A phenylalanine sits beside a leucine in a loop of the bacterial ubiquinone biosynthesis O-methyltransferase, offering a flat, greasy ring to anything that docks there. This enzyme is our target, and the starting design is a 72-residue minibinder with three helices. Every structure and binding effect described here comes from computation, and none has been measured.

The target sequence: MSHNDAEQHWSGRYAAAGEDYLFGTTPNKFLARQAARLVPGMSALSVADGEGRNSVWLAEEGLAVTALELSPVALHKARRLAAERHVEVDFVQANVLEWAWPEASYDVIAAIFIQFASPAERTILFGLMQRALKPGGLLLLHGYTPKQLEYRTGGPSTLENLYTEALLSEAFAAMEILELREHEDQLEEGSGGHRGHWGRSALIDLVARKPR

The starting design: QSFLDFLSPEDLEELYRLRDAYREAKRRGGDPDDEGFDEREFYSFFDHLLGIAQRNGMDPDDFFDQLFEFMQ

Backbone model:
Amino acid sequence: MSHNDAEQHWSGRYAAAGEDYLFGTTPNKFLARQAARLVPGMSALSVADGEGRNSVWLAEEGLAVTALELSPVALHKARRLAAERHVEVDFVQANVLEWAWPEASYDVIAAIFIQFASPAERTILFGLMQRALKPGGLLLLHGYTPKQLEYRTGGPSTLENLYTEALLSEAFAAMEILELREHEDQLEEGSGGHRGHWGRSALIDLVARKPR
Amino acid sequence: QSFLDFLSPEDLEELYRLRDAYREAKRRGGDPDDEGFDEREFYSFFDHLLGIAQRNGMDPDDFFDQLFEFMQ
């Protein structure tokens, strides 16, 4: 027969295990690959930061980080992650289109999956990001391409919000493009049983530098 | 008090749908964003639930604890 004490220990133990992060606690893979470009002491802005996995990682790399996020629920998780990792991040609850963006203030701007913006909103947002970079500052942008609609794995459902090389090339024509490429996650070679569209994503990476 | 007590049947259904989707993505592993999982959709709905809980007098910290335990 079960023991009341054993049940209480299991129940208390699971309750004390507490919260999980819905989207993980490690940085986006594209962002993490940029580590060699990051120098401790640089200022950074993380746009639409979410649960903090990117901003907290940037802070762990020694950067002075501001993180914009609209969701109070996401910010709750992000502040707790920063506390758990013993880093400081300036978390700002903000709609990125309404925030008072400072000019020429950041060495690095991370814009990871910010495709909630319509084409008109995107034009404004991309302009704000470019003005907020210091001369010589880096934009690190990552998102989905139109091919993502074929994979049914999520992401933006609106074709106009998806990125192409042509769109990004034109949008950031005033900057030096250091990296711009479309790519996909690869299926395991010859592995049995996997549906090609599970876990597959159609992605685009941009690294751009503001002229000095 | 449980935040679930404040939810309409429609909100309860969406909450369970999102929990099922989260559990499936977690079981698959990997980077959820690169796997097409939409963080903004989840948090947009959770912010809606926070509004309901606050209108019914629930302490936000209690709501946060309950929500994230529920999602496990």

That phenylalanine is the target's Phe23, next to Leu22. The binder's second helix runs across this pair and on to the target's Val73, while its third helix faces the target's His76, Lys77 and Arg80. Each mutant is compared with the parent, meaning the best design so far.

The first mutant has tyrosine in place of Asp34, histidine in place of Phe46 and tyrosine in place of Phe68. Asp34 hydrogen-bonds to the target's Asn28, His142 and Ser201, and both phenylalanines rest on its Leu22 and Val73. Predicted binding is badly impaired. No reliable pose emerges, so any explanation is a guess, but disrupting a polar anchor while making two oily contacts more polar could be too much.

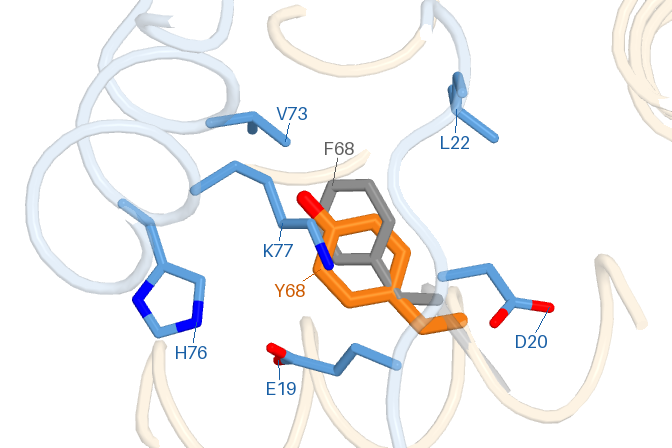
Tyrosine (orange) in place of Phe68 (gray), overlaid on the parent's pose, near the target's Glu19, Leu22, Val73 and Lys77 (blue). Only one of the repeated predictions is pictured each time, with dashes for its possible hydrogen bonds; the description keeps to bonds found in a majority of the models.

Next come arginine in place of Lys26, alanine in place of Leu50 and phenylalanine in place of Leu67. Leu50 packs against the target's Pro72 and Val73, while Lys26 only grazes its Asp20 and Leu67 its Val73. For this binder, the trio is predicted to hinder binding severely, and the docking becomes uncertain. Alanine is probably too short to cover what leucine covers, though the other changes may share the blame.

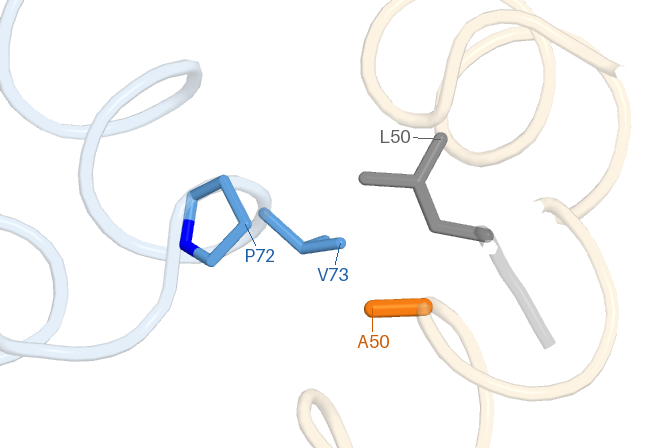
Alanine in place of Leu50, overlaid on the parent's pose, beside the target's Pro72 and Val73.

Now take valine in place of Glu39, leucine in place of Phe64 and aspartate in place of Phe68. Glu39 lies on the target's Phe23, close to the like charge of its Glu51. Phe64 touches the target's Val73 and His76, and Phe68 its Glu19, Leu22, Val73 and Lys77. In a word, the prediction is better, and this becomes the parent. The pose shifts, Val39 and Leu64 keep their predecessors' packing, and Asp68 forms salt bridges with the target's Lys77 and Arg80. Removing a repulsion and pairing up charges are both plausible sources of the gain.

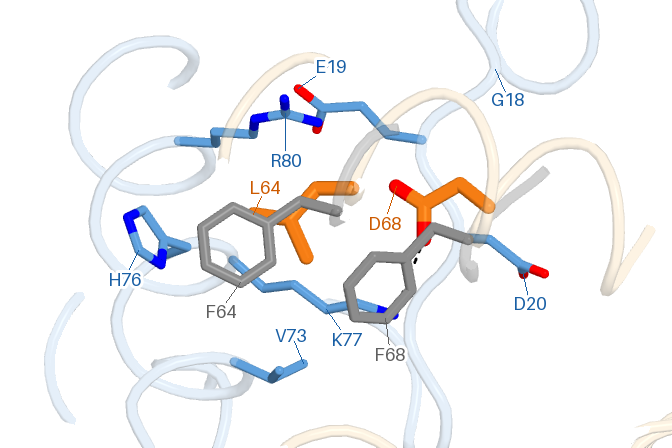
Aspartate in place of Phe68 and leucine in place of Phe64, with the target's Asp20, Val73, His76, Lys77 and Arg80.

The following mutant carries phenylalanine in place of Gly30, leucine in place of Phe46 and arginine in place of Gln72. Gly30 has no lasting contact, Phe46 sits on the target's Val73, and Gln72 brushes its Glu19 and Asp20. After these changes the predicted affinity is higher, so all three are kept. In a shifted pose, Leu46 still covers Val73 and Phe30 finds no steady partner. Arg72 packs against the target's Glu19 and makes a salt bridge with its Asp20, a natural match for this acidic patch, although its share of the gain isn't isolated.

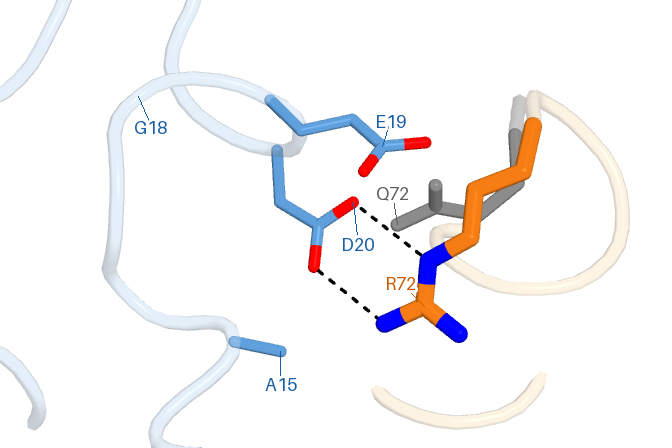
Arginine in place of Gln72, next to the target's Glu19 and Asp20.

Then there is glutamate in place of Asp33, a loop residue that just skims the target's Phe23, Tyr144, Gly154 and Gly155. With this change the predicted affinity rises, giving a new parent. Glu33 now packs on the target's Phe23. The charge is the same, so the extra methylene is the likely help, letting the side chain lie against the ring.

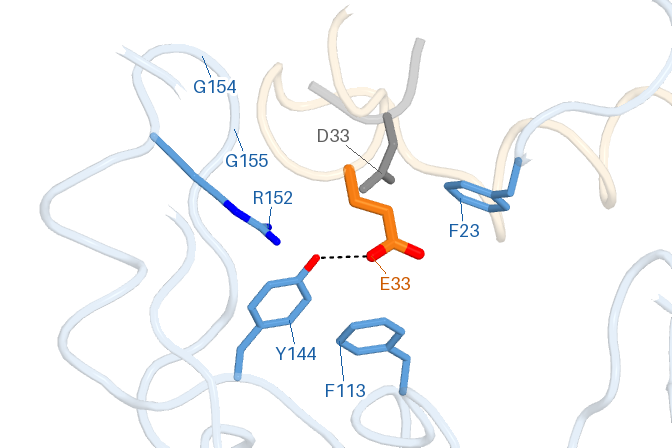
Glutamate in place of Asp33, among the target's Phe23, Tyr144, Gly154 and Gly155.

Another single change puts isoleucine in place of Ala25, a first-helix residue with no steady hold on the target. Against the parent, the mutant is predicted to be far worse, and it has no dependable pose. Contacts don't explain this. The branched side chain may crowd its neighbors in this version of the binder.

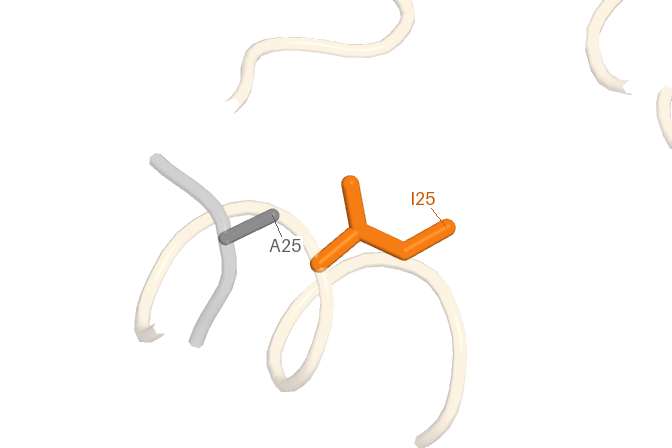
Isoleucine in place of Ala25, overlaid on the parent's pose, with no target residue close enough to draw.

The next set is leucine in place of Gly36, tyrosine in place of Phe37 and histidine in place of Arg40. Phe37 packs on the target's Leu22, Gly36 lightly touches its Gly154 and Gly155, and Arg40 its Phe116. Modelled binding is heavily impaired. Leu36 reaches the target's Phe23, but the pose moves, Tyr37 and the binder's Val39 both leave Leu22, and Asp68 loses its bridge to the target's Arg80. One new hydrophobic contact apparently can't pay for those losses.

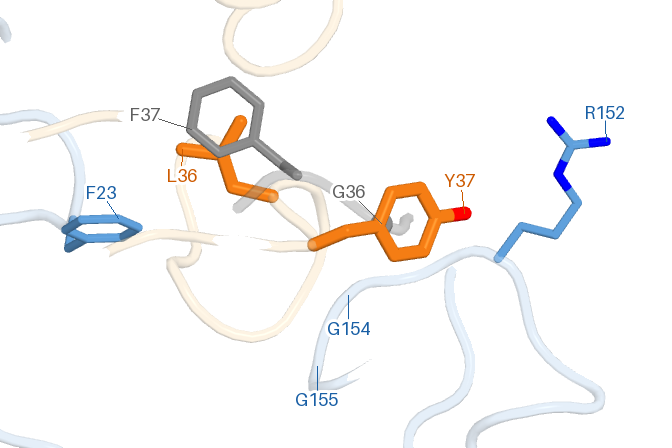
Tyrosine in place of Phe37 and leucine in place of Gly36, with the parent overlaid on the new pose, near the target's Phe23, Gly154 and Gly155.

Consider lysine in place of Glu33, serine in place of Glu35 and glutamate in place of Pro60. Glu33 rests on the target's Phe23, Glu35 skims its Thr153 and Gly154, and Pro60 packs on its His76. Together they are predicted to hinder binding. Lys33 still reaches Phe23, but Glu60 hardly meets His76 and Ser35 only grazes the target's Arg152. As the pose shifts, the binder's Lys26 drops a hydrogen bond to the backbone of the target's Tyr21. Any of the three could be responsible.

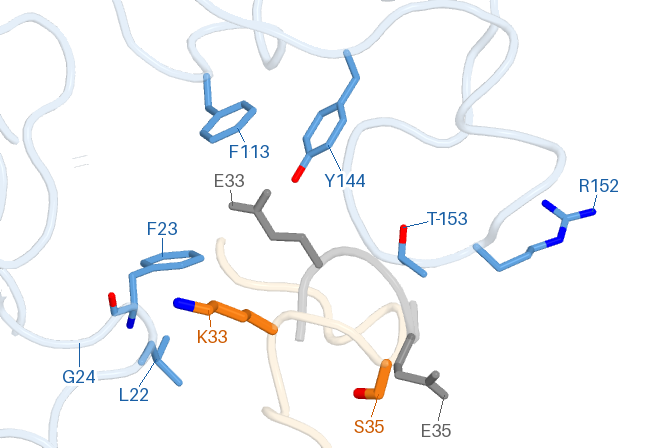
Lysine in place of Glu33 and serine in place of Glu35, near the target's Phe23, Tyr144, Arg152 and Thr153.

Another mutant combines histidine in place of Tyr22, methionine in place of Phe30 and glutamate in place of Gly36. The binder's Tyr22 packs on the target's Leu22 and hydrogen-bonds to the backbone of its Glu19, while the other two make little or no contact. The short verdict from the prediction is much worse. His22 keeps the packing but not the hydrogen bond, probably for lack of reach, and Lys26 again loses its backbone partner. Met30 and Glu36 barely engage, and giving up glycine may also strain the loop.

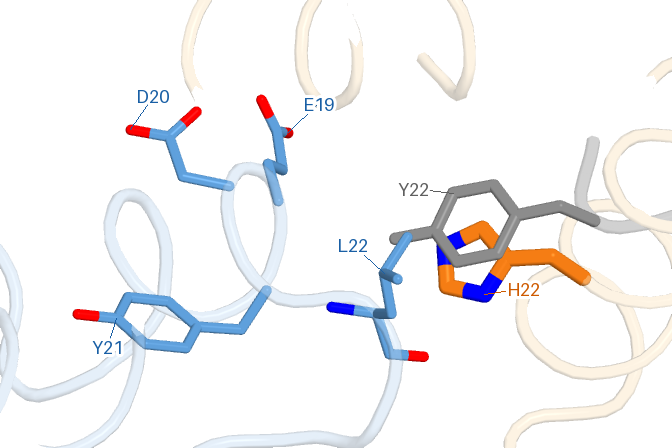
Histidine in place of Tyr22, beside the target's Glu19, Tyr21 and Leu22.

Next are isoleucine in place of Tyr22, phenylalanine in place of Glu35 and glutamine in place of Arg72. These replace the hydrogen-bond donor to the target's Glu19, a light touch on its Thr153 and Gly154, and the salt bridge to its Asp20. Afterward, the computed affinity is lower. The pose shifts and Phe35 finds a broad new patch, including the target's Asp185, Arg200 and Ser201. But Ile22 has no hydroxyl to offer, and Gln72 holds Asp20 with only a hydrogen bond. The weakened polar grip may outweigh the added surface.

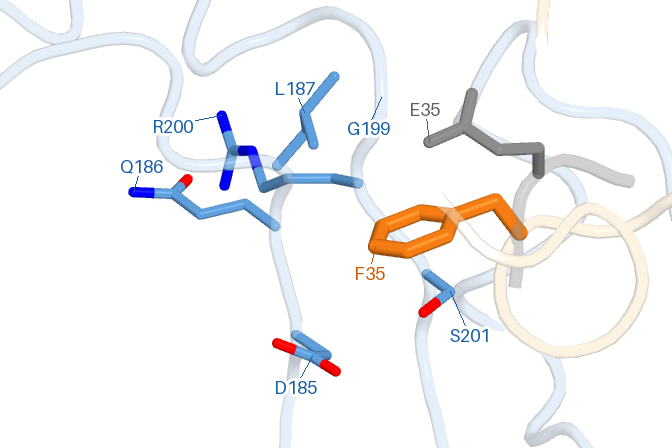
Phenylalanine in place of Glu35, with the parent overlaid on the new pose, against the target's Asp185, Gln186, Arg200 and Ser201.

Serine in place of Pro60 comes on its own, in the third helix, where the proline packs against the target's His76. With it, predicted affinity falls sharply. Ser60 makes no steady contact, the binder's Asp61 lets go of the target's Arg80, and the Lys26 hydrogen bond disappears. Proline's rigid ring may hold this end of the helix in position.

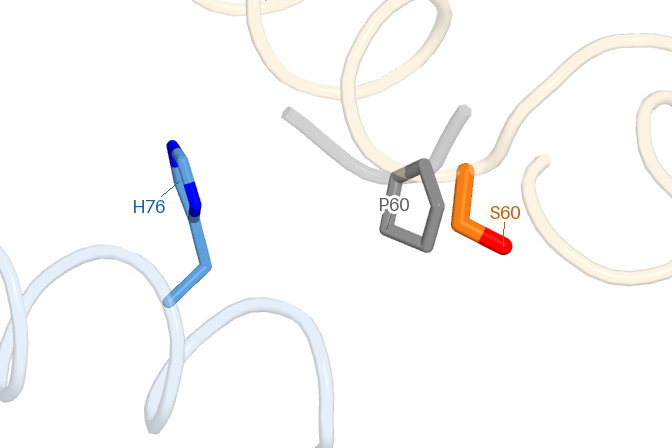
Serine in place of Pro60, near the target's His76.

Phenylalanine in place of Leu64 restores the starting residue, at a spot where leucine packs on the target's His76 and Arg80. Compared with the parent, the mutant is predicted to be worse. The ring settles on the target's Pro72, Val73 and His76, and the pose shifts. Some contacts form elsewhere, but the binder's Lys26, Val39 and Pro60 each lose one. A slimmer aliphatic side chain seems to seat the helix better.

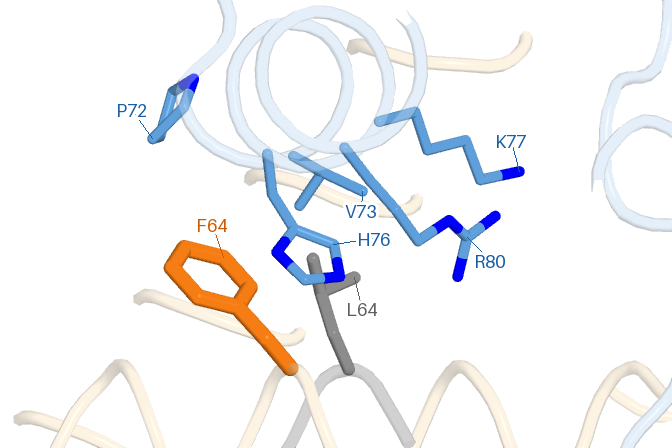
Phenylalanine in place of Leu64, with the target's Pro72, Val73, His76 and Arg80.

Aspartate in place of Arg40 reverses the charge of a residue that only brushes the target's Phe116. Binding is predicted to be impaired. Asp40 makes no lasting contact, and Lys26 loses its hydrogen bond. So faint a touch explains little, though arginine's length or its charge in an acidic binder may matter.

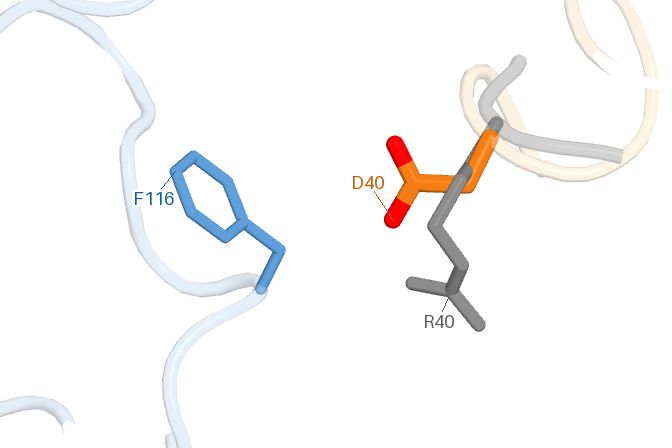
Aspartate in place of Arg40, near the target's Phe116.

Now come glutamine in place of Arg28, phenylalanine in place of Val39 and isoleucine in place of Leu64. Arg28 grazes the target's Arg195, Val39 packs on its Leu22 and Phe23, and Leu64 on its His76 and Arg80. The combination is roughly neutral for predicted binding, and the parent stays. Gln28 has no steady contact, Phe39 lies on the target's Phe23 and Gly50, and Ile64 keeps leucine's partners while adding Val73. Both packing positions seem to tolerate these hydrophobic swaps, unless their effects cancel.

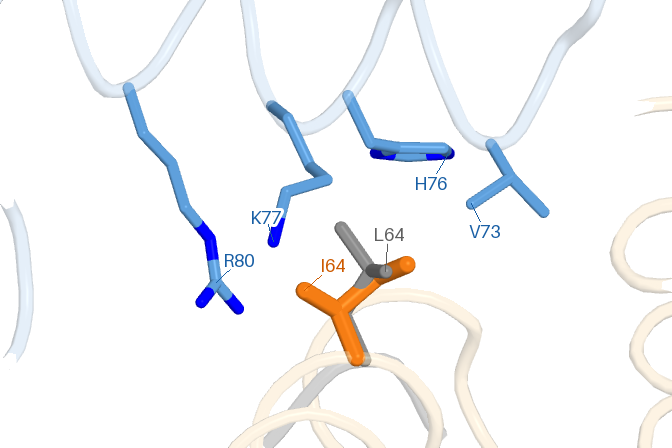
Isoleucine in place of Leu64, against the target's Val73, His76 and Arg80.

Another trio is isoleucine in place of Arg28, leucine in place of Phe30 and leucine in place of Glu33. Of the old residues, only Glu33 has a firm contact, on the target's Phe23. Summed up in a word, the prediction is neutral, so nothing is carried forward. Ile28 barely engages, but Leu30 packs on the target's Leu22 and Phe23, and Leu33 nestles among its Phe113, Gln115, Tyr144, Gly155 and Pro156. The binder's Val39 loses Leu22, so the new packing may partly just replace the old.

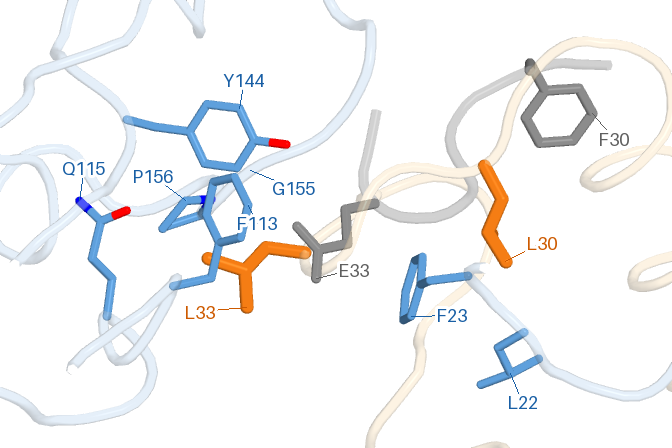
Leucine in place of both Glu33 and Phe30, among the target's Leu22, Phe23, Phe113, Tyr144 and Pro156.

Isoleucine in place of Ala25 returns, this time with serine in place of Arg28 and alanine in place of Glu35. Ala25 has no steady contact, Arg28 skims the target's Arg195, and Glu35 its Thr153 and Gly154. After the three changes, the expected affinity is higher, and the mutant becomes the parent. Ala35 makes a backbone-to-backbone hydrogen bond with the target's Thr153, and the binder's Glu33 and Asp34 both gain contacts with the target's Tyr144. Smaller side chains may let the loop settle closer. Ile25 still has no steady contact and Ser28 hardly any, so the isoleucine's effect appears to depend on its company.

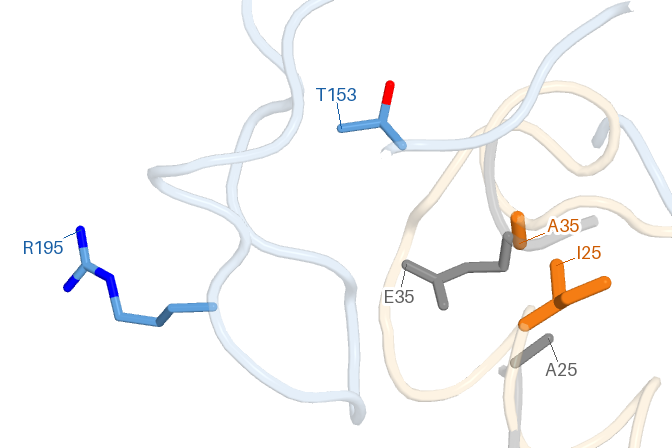
Alanine in place of Glu35 and isoleucine in place of Ala25, with the target's Thr153 and Arg195.

Glutamate in place of Pro60 is now tried alone, in a parent where the proline just grazes the target's His76. With this change, the modelled affinity falls. Glu60 actually packs against His76, so lost contact isn't the explanation. As with serine, the likelier cost is proline's influence on the shape of the helix.

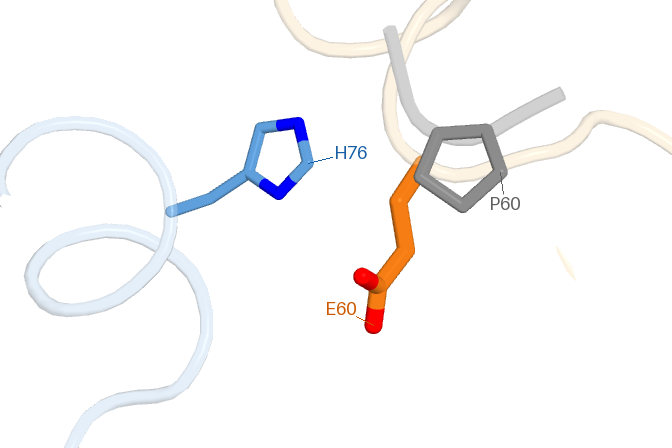
Glutamate in place of Pro60, beside the target's His76.

Then come leucine in place of Ser28, glycine in place of Tyr43 and tyrosine in place of Leu46. Ser28 brushes the target's Gly190 and Leu46 covers its Val73, while Tyr43 hydrogen-bonds to its Glu51 and packs on its Ser71, Val73 and Ala74. Set against the parent, this mutant is predicted to be far worse, with no trustworthy pose. Glycine removes a central side chain and tends to weaken helices, making it the leading suspect among the three.

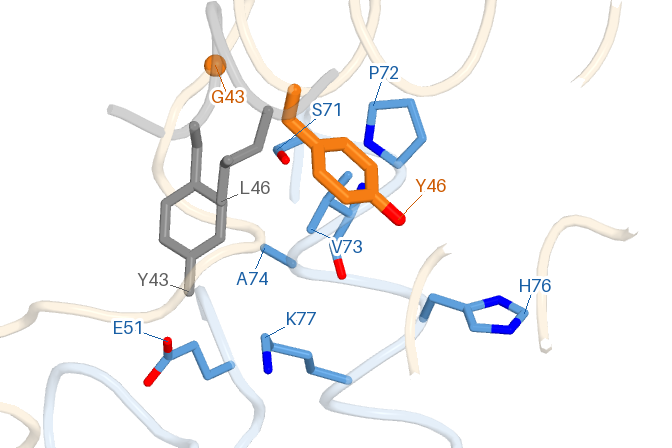
Glycine in place of Tyr43 and tyrosine in place of Leu46, overlaid on the parent's pose, near the target's Glu51, Ser71, Val73 and Ala74.

The best design is therefore the current parent, predicted to bind far better than the start and with a confidently modelled interface. It carries Ile25, Ser28, Phe30, Glu33, Ala35, Val39, Leu46, Leu64, Asp68 and Arg72.

Its sequence: QSFLDFLSPEDLEELYRLRDAYREIKRSGFDPEDAGFDVREFYSFLDHLLGIAQRNGMDPDDFLDQLDEFMR

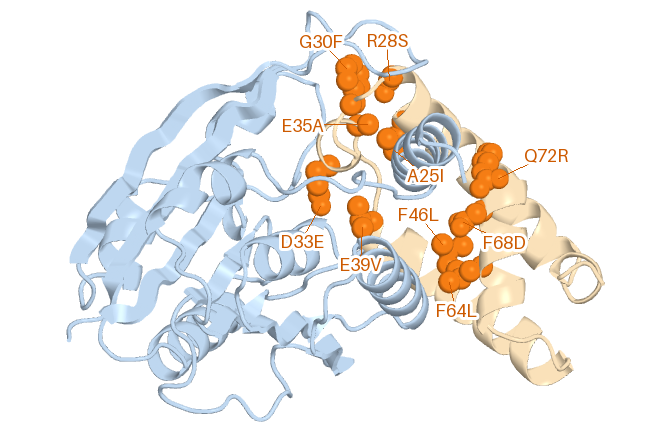
The whole final complex, with the target in pale blue, the binder in pale orange and the side chains that differ from the start as orange spheres.

So what does this target want? The predictions favor hydrophobic cover for its Leu22 and Phe23, supplied by the binder's Pro32, Phe37, Val39 and Phe42, and for its Val73, supplied by Leu46 and Leu50. Between these patches, the binder's Tyr43 hydrogen-bonds to the target's Glu51, and Asp47 to its Ser71. Position 64 does best with an aliphatic side chain against the target's His76.

Around that core, the predictions favor matched charges: acids at binder positions 61, 65 and 68 facing the target's Lys77 and Arg80, and arginine at 72 facing its Asp20. The binder's Tyr22 and Lys26 reach the backbone of the target's Glu19 and Tyr21. In the binder's loop, the favored run is Glu33, Asp34 and a small Ala35, which pairs with the target's backbone from Thr153 to Gly155.

On the binder, the predictions argue against replacing Pro60, putting phenylalanine at 64 or making position 40 acidic. Mutants that replace Tyr22, Gly36, Tyr43 or Leu50 also fare poorly, though always alongside other changes. Extra contact alone is no guide to predicted affinity here, since several mutants gain new packing without coming out ahead.